# Shaping a minibinder against an LTXXQ motif family protein

The starting design is a 67-residue, three-helix minibinder that lies against the helices of an LTXXQ motif family protein from Flavobacteriia.

Target: MKKILSILVLLLAFTINANAQEKEFKKVDEKVEAKNNLTALNEVIKLDAKLSQDLMGLFEYKYRTLNENLSTERKTELAHIIELKLRATLDAKQMEAIESRQGLLKKLTN

Starting design: SEADAEAERRNRAYAYSIQRALREGDLPWAYRVLKIALLPGPSSGSSERWRERFRRILAAVEERLAA

Folding the sequences together gives this model.
């Protein structure tokens, strides 16, 4: 009886643990999060109207893509692709300002 | 020039991701990378030739996704 109860508790714990291992994906508001990215960026570089519009579009598209509940591999690939587009859009001094703020580049690309 | 070389490296990275997605049959991912690659930004002669190629691939992907 003790061994059977221990097996049942282990099976129950395994079942609960297996269900809890999957992190629940939650979509975010793409425009709100993109605005948060743009605000954080504007703290370290000056954004004119055109640059703001282009970057807002990039960040909105990033979050729209992330809202598709990407695999870890696709998230990593997306971060690389977003960084490439940022480096194409911004000049070297702007990129240096971003890289000097701890955690900012990761925030803008992930 | 260095700017042209950087643009070429960037577009080859996009192309690699797109080509891999297409080989895997992952049309939604190919679509997403194409849309990012085509977002506004600085252009060069090399970049414009790549953009035309990406536009043609995007049209084909969109047609298949709508089917």
């Amino acid at each position: 009886m003790k061994k059977i109860l221990s097996i049942l508790v282990l099976l129950l714990a395994f079942t609960i643990n297996a269900n809890a291992q999957e992190k629940e994906f939650k979509k975010v508001d793409e425009k709100v999060e993109a605005k948060n990215n743009l605000t954080a960026l504007n703290e370290v570089i000056k954004l004119d109207a055109k640059l703001s519009q282009d970057l807002m579009g990039l960040f909105e598209y990033k979050y729209r893509t992330l809202n598709e509940n990407l695999s870890t591999e696709r998230k990593t690939e997306l971060a690389h692709i977003i960084e490439l587009k940022l480096r194409a859009t911004l000049d070297a001094k702007q990129m240096e300002a971003i890289e000097s703020r701890q955690g900012l580049l990761k925030k803008l690309t992930n | 020039s260095e700017a042209d070389a950087e643009a070429e490296r960037r577009n080859r990275a996009y192309a690699y991701s797109i080509q891999r997605a297409l080989r895997e049959g992952d049309l939604p991912w190919a679509y997403r990378v194409l849309k990012i690659a085509l977002l506004p930004g600085p252009s060069s002669g090399s970049s414009e030739r790549w953009r035309e190629r990406f536009r043609r691939i995007l049209a084909a992907v969109e047609e298949r996704l709508a089917a």

Binder helix 1 runs along target Glu77, Ile81, Leu84 and Ala88, while helix 2 covers Tyr61, Thr65 and Ile81. The loop between them meets target Arg74, and the loop after helix 2 reaches Leu58 and Lys85. Every complex here is modeled and every binding outcome predicted, not measured.

## Helix 2 and its flanking contacts

Problem: Binder Tyr31 grazes target Tyr61, and Val33 rests against target Ile81. How does p.Tyr31Ile/p.Val33Trp rate as a change to binding?

Solution: Very harmful, by prediction, with no reliable bound arrangement. Tryptophan may be too bulky beside Ile81, though the two edits cannot be separated. The starting design remains the working design.

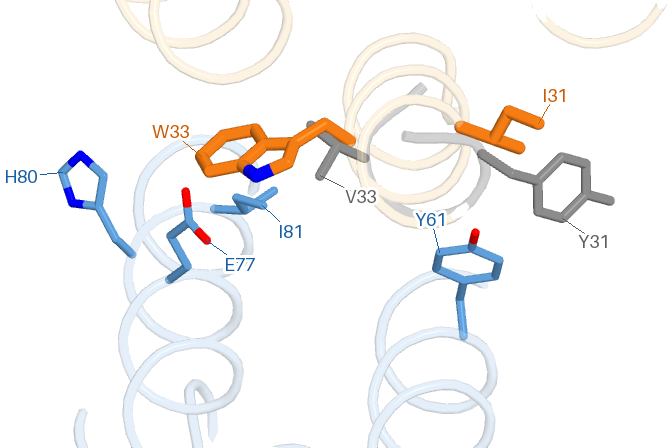
The p.Tyr31Ile/p.Val33Trp edits near target Tyr61 and Ile81, with old side chains gray, new ones orange and target residues blue. Throughout, dashed lines are the polar contacts of just the one model drawn; the discussion ignores those that don't recur across predictions.

Problem: Binder Arg32 forms a salt bridge with target Glu68, hydrogen-bonds to Tyr61 and touches Thr65. Is p.Arg32Glu a poorer binder than the working design?

Solution: Yes, it is predicted to be poorer. Glu32 keeps the Tyr61 and Thr65 contacts, but the salt bridge goes, as does binder Ile36's backbone hydrogen bond to target Lys85. Placing an acid near Glu68 probably explains the loss.

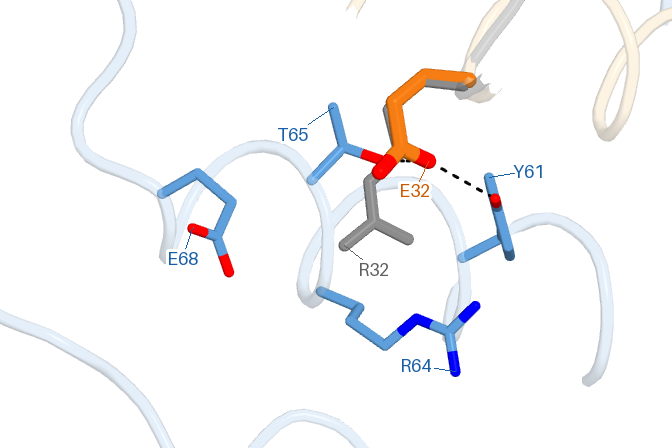
The p.Arg32Glu edit beside target Tyr61, Thr65 and Glu68.

Problem: Binder Ser17 hydrogen-bonds to target Glu77, and Ile36 nestles among target Tyr61, Ile81 and Lys85. What would you expect from p.Ser17Phe/p.Ile36Arg?

Solution: Expect much weaker binding. No convincing complex emerges, perhaps because arginine brings charge into a greasy site beside Lys85 while phenylalanine removes a hydrogen bond.

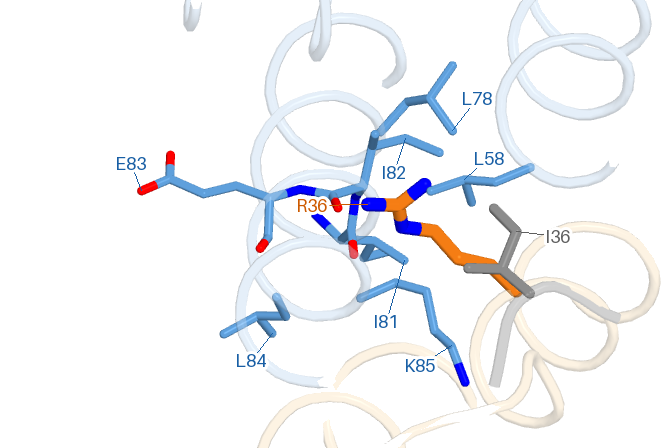
The p.Ile36Arg edit, overlaid on the earlier pose, near target Ile81 and Lys85.

Problem: Binder Arg10 lies against target Leu84 and Ala88, and Ile36 against target Tyr61, Ile81 and Lys85. Would p.Arg10Phe/p.Ile36Asp strengthen the grip?

Solution: No, the predicted grip is far weaker, and the binder's placement is uncertain. Burying aspartate is a likely cost, although Phe10 may contribute.

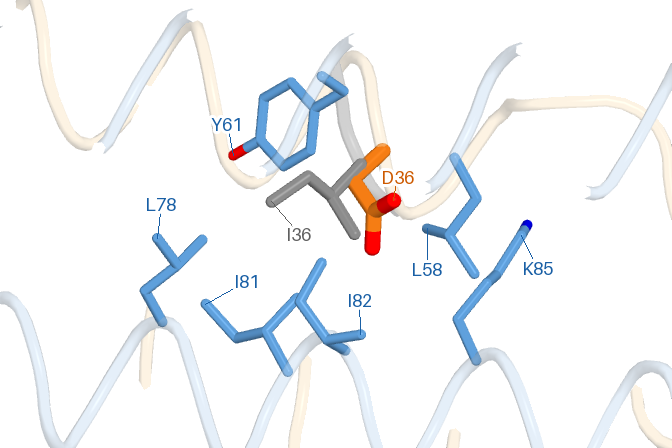
The p.Ile36Asp edit among target Tyr61, Ile81 and Lys85.

Problem: Binder Asp26 pairs with target Arg74, while Pro40 only brushes target Asp54 and Lys85. Does p.Asp26Tyr/p.Pro40Glu improve binding?

Solution: No, computed binding falls sharply, leaving no dependable pose. Losing the salt bridge, loosening the proline loop or putting an acid near Asp54 could each matter.

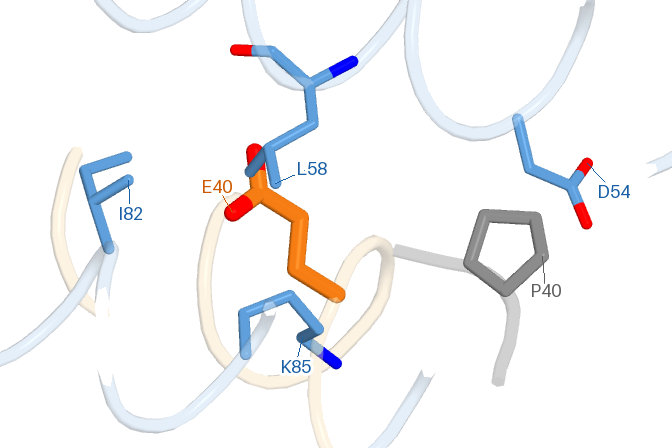
The p.Pro40Glu edit, overlaid on the earlier pose, near target Asp54 and Lys85.

## The patch around target Arg74 and Glu77

Problem: Binder Trp29 spans target Thr65, Leu70, Arg74, Glu77 and Leu78, hydrogen-bonding to Glu77. Binder Ile36 touches target Tyr61, Ile81 and Lys85. How does p.Trp29Phe/p.Ile36Val rate?

Solution: Harmful, the prediction says. Phe29 keeps the same neighbors but lacks the hydrogen bond, and the shorter Val36 misses Tyr61. These losses may outweigh a new salt bridge from binder Arg20 to Glu77.

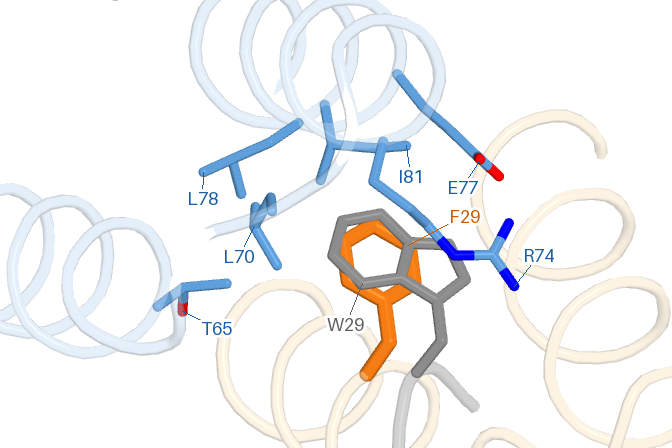
The p.Trp29Phe edit beside target Leu70, Arg74 and Glu77.

Problem: Binder Arg20 pairs with target Glu73 near the like-charged Arg74, and binder Trp29 covers the patch from Thr65 to Leu78. Is p.Arg20Tyr/p.Trp29Ile a poorer binder than the working design?

Solution: Yes, far poorer as modeled, with no settled placement. Removing both a salt bridge and tryptophan's hydrogen-bond donor may leave this charged surface short of partners.

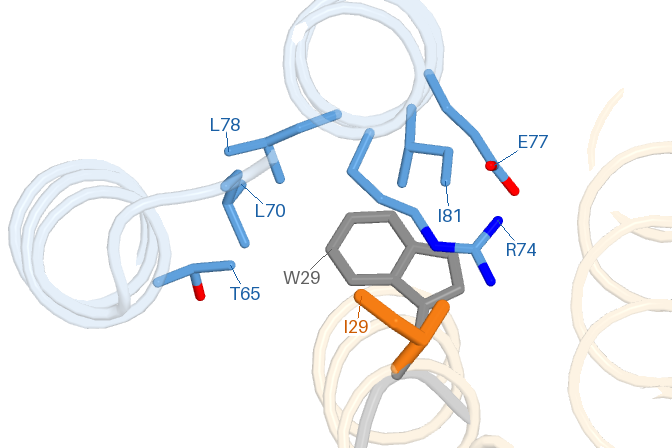
The p.Trp29Ile edit, overlaid on the earlier pose, near target Arg74 and Glu77.

Problem: Binder Trp29 still covers that patch and hydrogen-bonds to target Glu77. What would you expect from p.Trp29Gln?

Solution: Expect stronger binding, and this becomes the working design. Gln29 rests only against target Arg74. Binder Arg32 gains target Leu70 and Leu78 but loses its Tyr61 hydrogen bond and close packing with Glu68, and binder Ile36 loses its backbone bond to Lys85. The contacts do not readily explain the gain, though a smaller polar side chain may suit the charged surroundings.

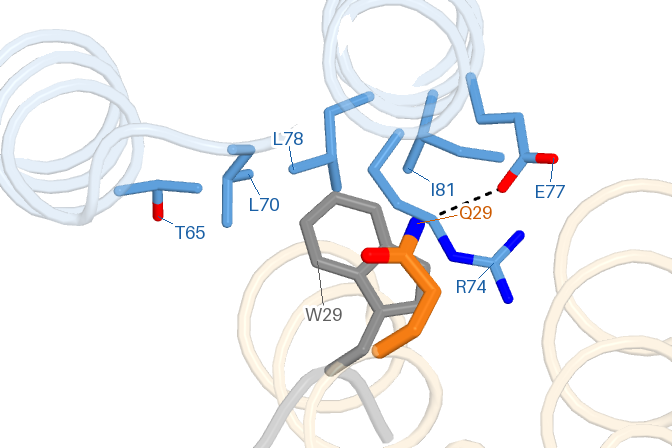
The p.Trp29Gln edit beside target Arg74, Glu77 and Leu78.

## The loops and neighboring helix positions

Problem: Binder Pro40 makes only glancing contact with target Asp54 and Lys85. Would p.Pro40His strengthen the grip?

Solution: No, the predicted grip weakens greatly, and no trustworthy pose remains. Since proline touches so little, its value probably lies in shaping the loop.

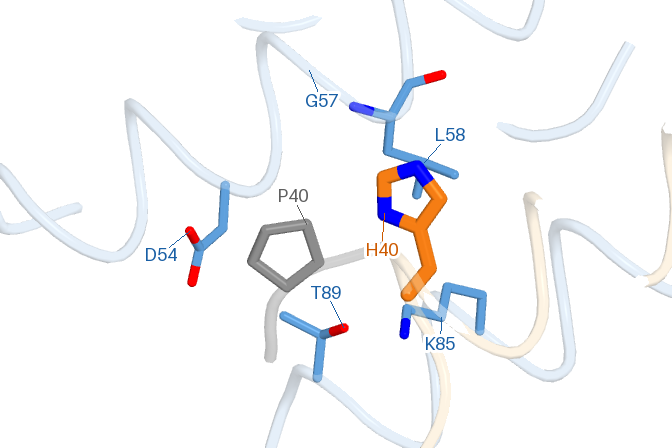
The p.Pro40His edit, overlaid on the earlier pose, near target Asp54 and Lys85.

Problem: Binder Ala13, in helix 1, just reaches target Leu84. Does p.Ala13Gly improve binding?

Solution: No, predicted binding stays about the same. Gly13 skims target Ile81 and Leu84, suggesting that the methyl group adds little here. The working design keeps alanine.

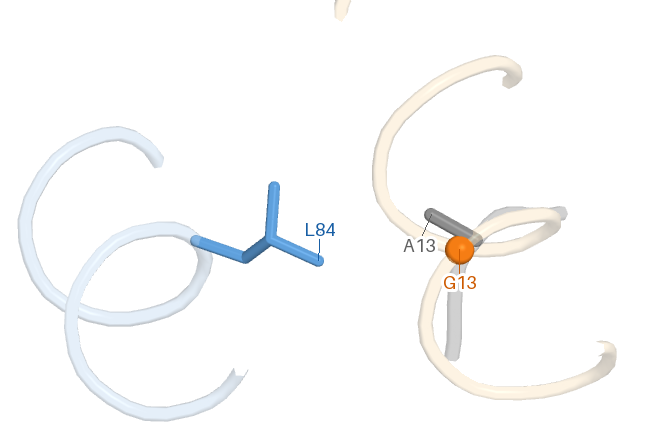
The p.Ala13Gly edit beside target Leu84.

Problem: Binder Ile36 now contacts target Tyr61, Ile81, Ile82 and Lys85. Binder Leu39 leans on target Leu58, its backbone bonding to Lys85. How does p.Ile36Tyr/p.Leu39Phe rate?

Solution: Very harmful, as computed. Tyr36 adds target Leu58, Leu78 and a hydrogen bond to Thr65, and Phe39 adds Gly57. However, Lys85 loses its packing with position 36 and its backbone bond from binder Ala37, so the larger rings may distort the fit.

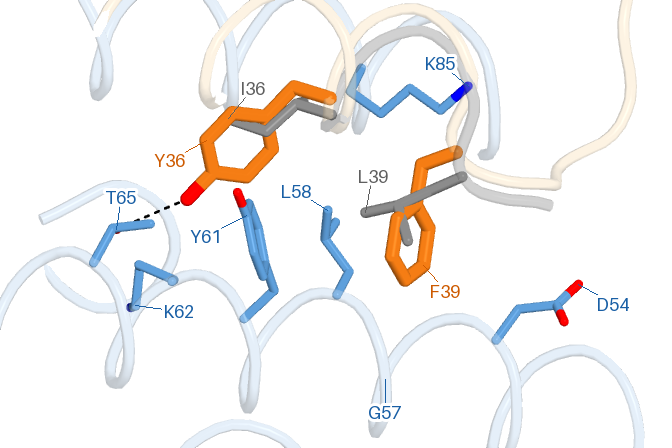
The p.Ile36Tyr/p.Leu39Phe edits among target Leu58, Tyr61, Thr65 and Lys85.

Problem: Binder Asp26 sits against target Arg74 in a salt bridge. Is p.Asp26Gln a poorer binder than the working design?

Solution: Yes, it is predicted to be much poorer and cannot be placed reliably. Glutamine is polar but neutral, which suggests that the negative charge matters.

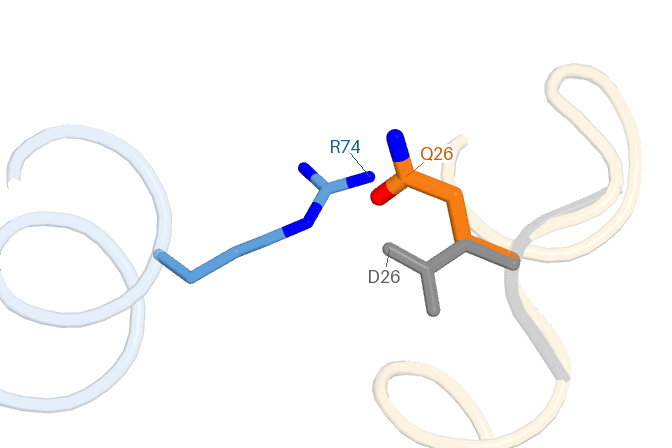
The p.Asp26Gln edit, overlaid on the earlier pose, beside target Arg74.

Problem: Binder Asp26 pairs with target Arg74, and Lys35 lies along target Tyr61. What would you expect from p.Asp26Gln/p.Lys35Leu?

Solution: Expect far weaker binding, again without a credible complex. Gln26 does this alone, so we learn only that Leu35 does not rescue it.

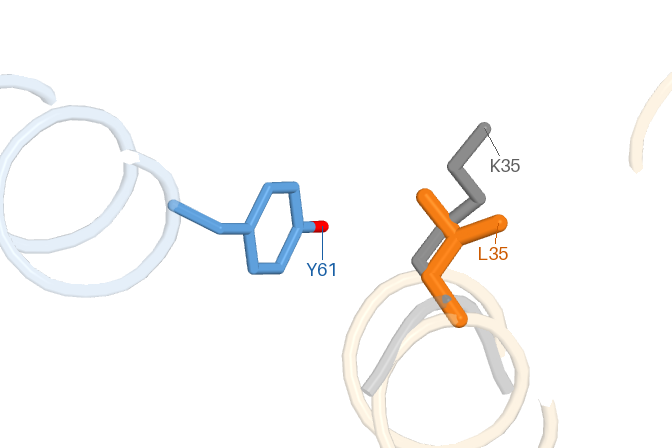
The p.Lys35Leu edit, overlaid on the earlier pose, beside target Tyr61.

## The surface around target Ile81 and Lys85

Problem: Binder Ala37 hydrogen-bonds through its backbone to target Lys85. Would p.Ala37Gly strengthen the grip?

Solution: No, the modeled grip weakens. The bond survives, so the contacts offer no explanation, but glycine may loosen the end of helix 2.

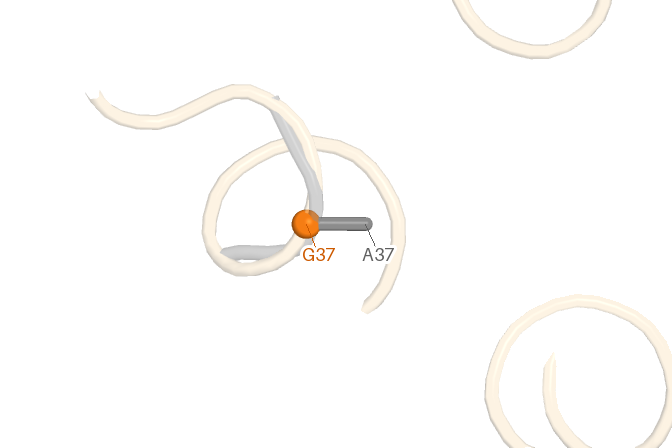
The p.Ala37Gly edit, with no target residue near enough to draw.

Problem: Binder Ile36 fits among target Tyr61, Ile81, Ile82 and Lys85. Does p.Ile36Leu improve binding?

Solution: No, it is predicted to bind worse. Leu36 loses Lys85 while keeping the others, although binder Leu39 gains Tyr61. Side-chain shape appears to matter as well as greasiness.

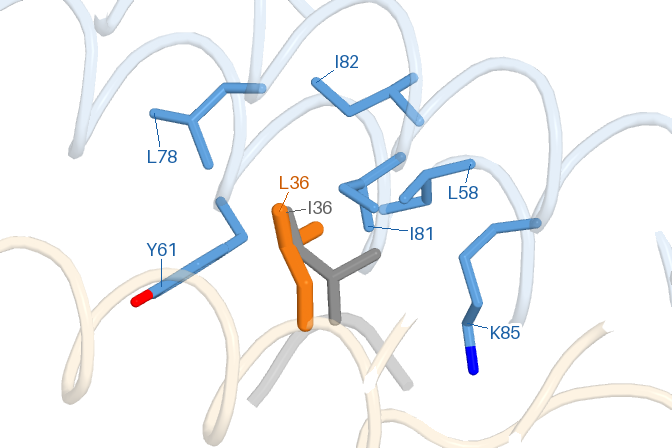
The p.Ile36Leu edit among target Tyr61, Ile81, Ile82 and Lys85.

Problem: In the working design, binder Ser17 lightly touches target Ile81. How does p.Ser17Ile rate?

Solution: Harmful, by prediction. Ile17 sits more firmly against Ile81, but binder Arg32 loses target Leu78. The added bulk may shift how the helices settle.

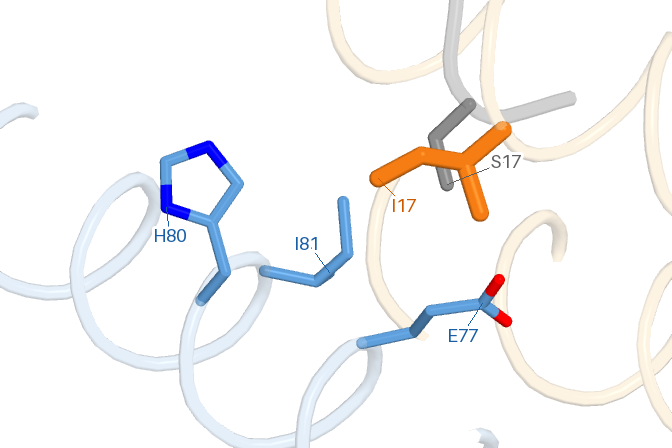
The p.Ser17Ile edit near target Glu77, His80 and Ile81.

Problem: Binder Gln29 rests against target Arg74, and Ile36 against target Tyr61, Ile81, Ile82 and Lys85. Is p.Gln29Ile/p.Ile36Tyr a poorer binder than the working design?

Solution: Yes, far poorer as computed, with no clear docking position. Lost polarity at 29 and crowding at 36 are both plausible, but neither edit is tested alone.

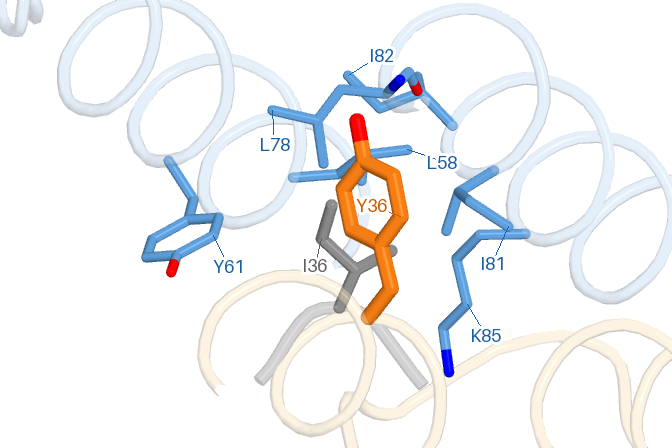
The p.Ile36Tyr edit, overlaid on the earlier pose, near target Tyr61, Ile81 and Lys85.

Problem: Binder Arg10 contacts target Leu84 and Ala88. Binder Leu39 touches target Leu58 and bonds through its backbone to Lys85. What would you expect from p.Arg10Ile/p.Leu39Met?

Solution: Expect stronger binding, and both edits are kept. Their old contacts persist, while Ile10 adds target Arg87 and Met39 adds target Tyr61. Binder Ala13 settles against Leu84, and binder Ile36 regains its backbone bond to Lys85. Better nonpolar packing is the likely reason, though neither edit can be credited alone.

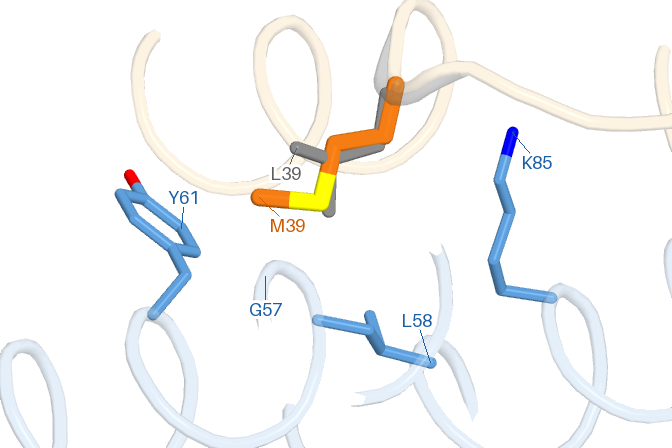
The p.Leu39Met edit beside target Leu58, Tyr61 and Lys85.

## The whole interface

The best design carries p.Arg10Ile/p.Trp29Gln/p.Leu39Met. It is predicted to bind far better than the start, with a confidently modeled interface in which binder Ser17 and Gln29 both hydrogen-bond to target Glu77.

Final design: SEADAEAERINRAYAYSIQRALREGDLPQAYRVLKIALMPGPSSGSSERWRERFRRILAAVEERLAA

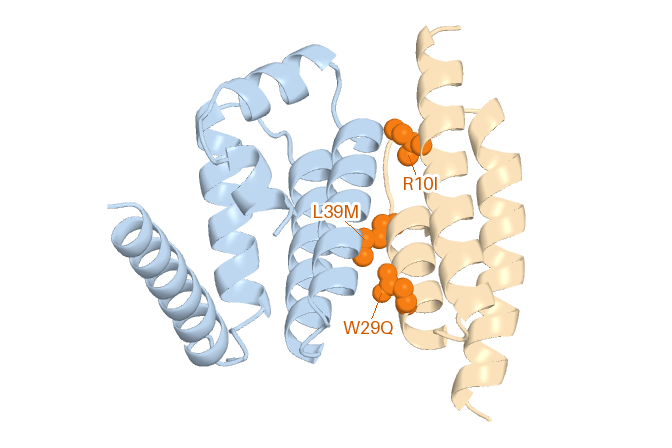
The final complex, with the target pale blue, the binder pale orange and side chains that differ from the start as orange spheres.

The predictions favor a closely fitted nonpolar center: binder Ile36 among target Tyr61, Ile81, Ile82 and Lys85, with Val33 alongside and Ile10 and Met39, favored as a pair, on the flanks. The backbones of binder residues 36, 37 and 39 hold target Lys85. Around this center, the predictions favor matching polar groups, namely binder Asp26 for target Arg74, Arg32 for target Glu68, and Gln29 beside target Arg74 and Glu77.

They disfavor neutralizing binder Asp26, reversing the charge at 32, enlarging Ser17, putting glycine at 37 and replacing Pro40. Every design that replaces Ile36 is also predicted to bind worse, even with leucine, so the fit of a side chain appears to matter more than how much of the target it touches.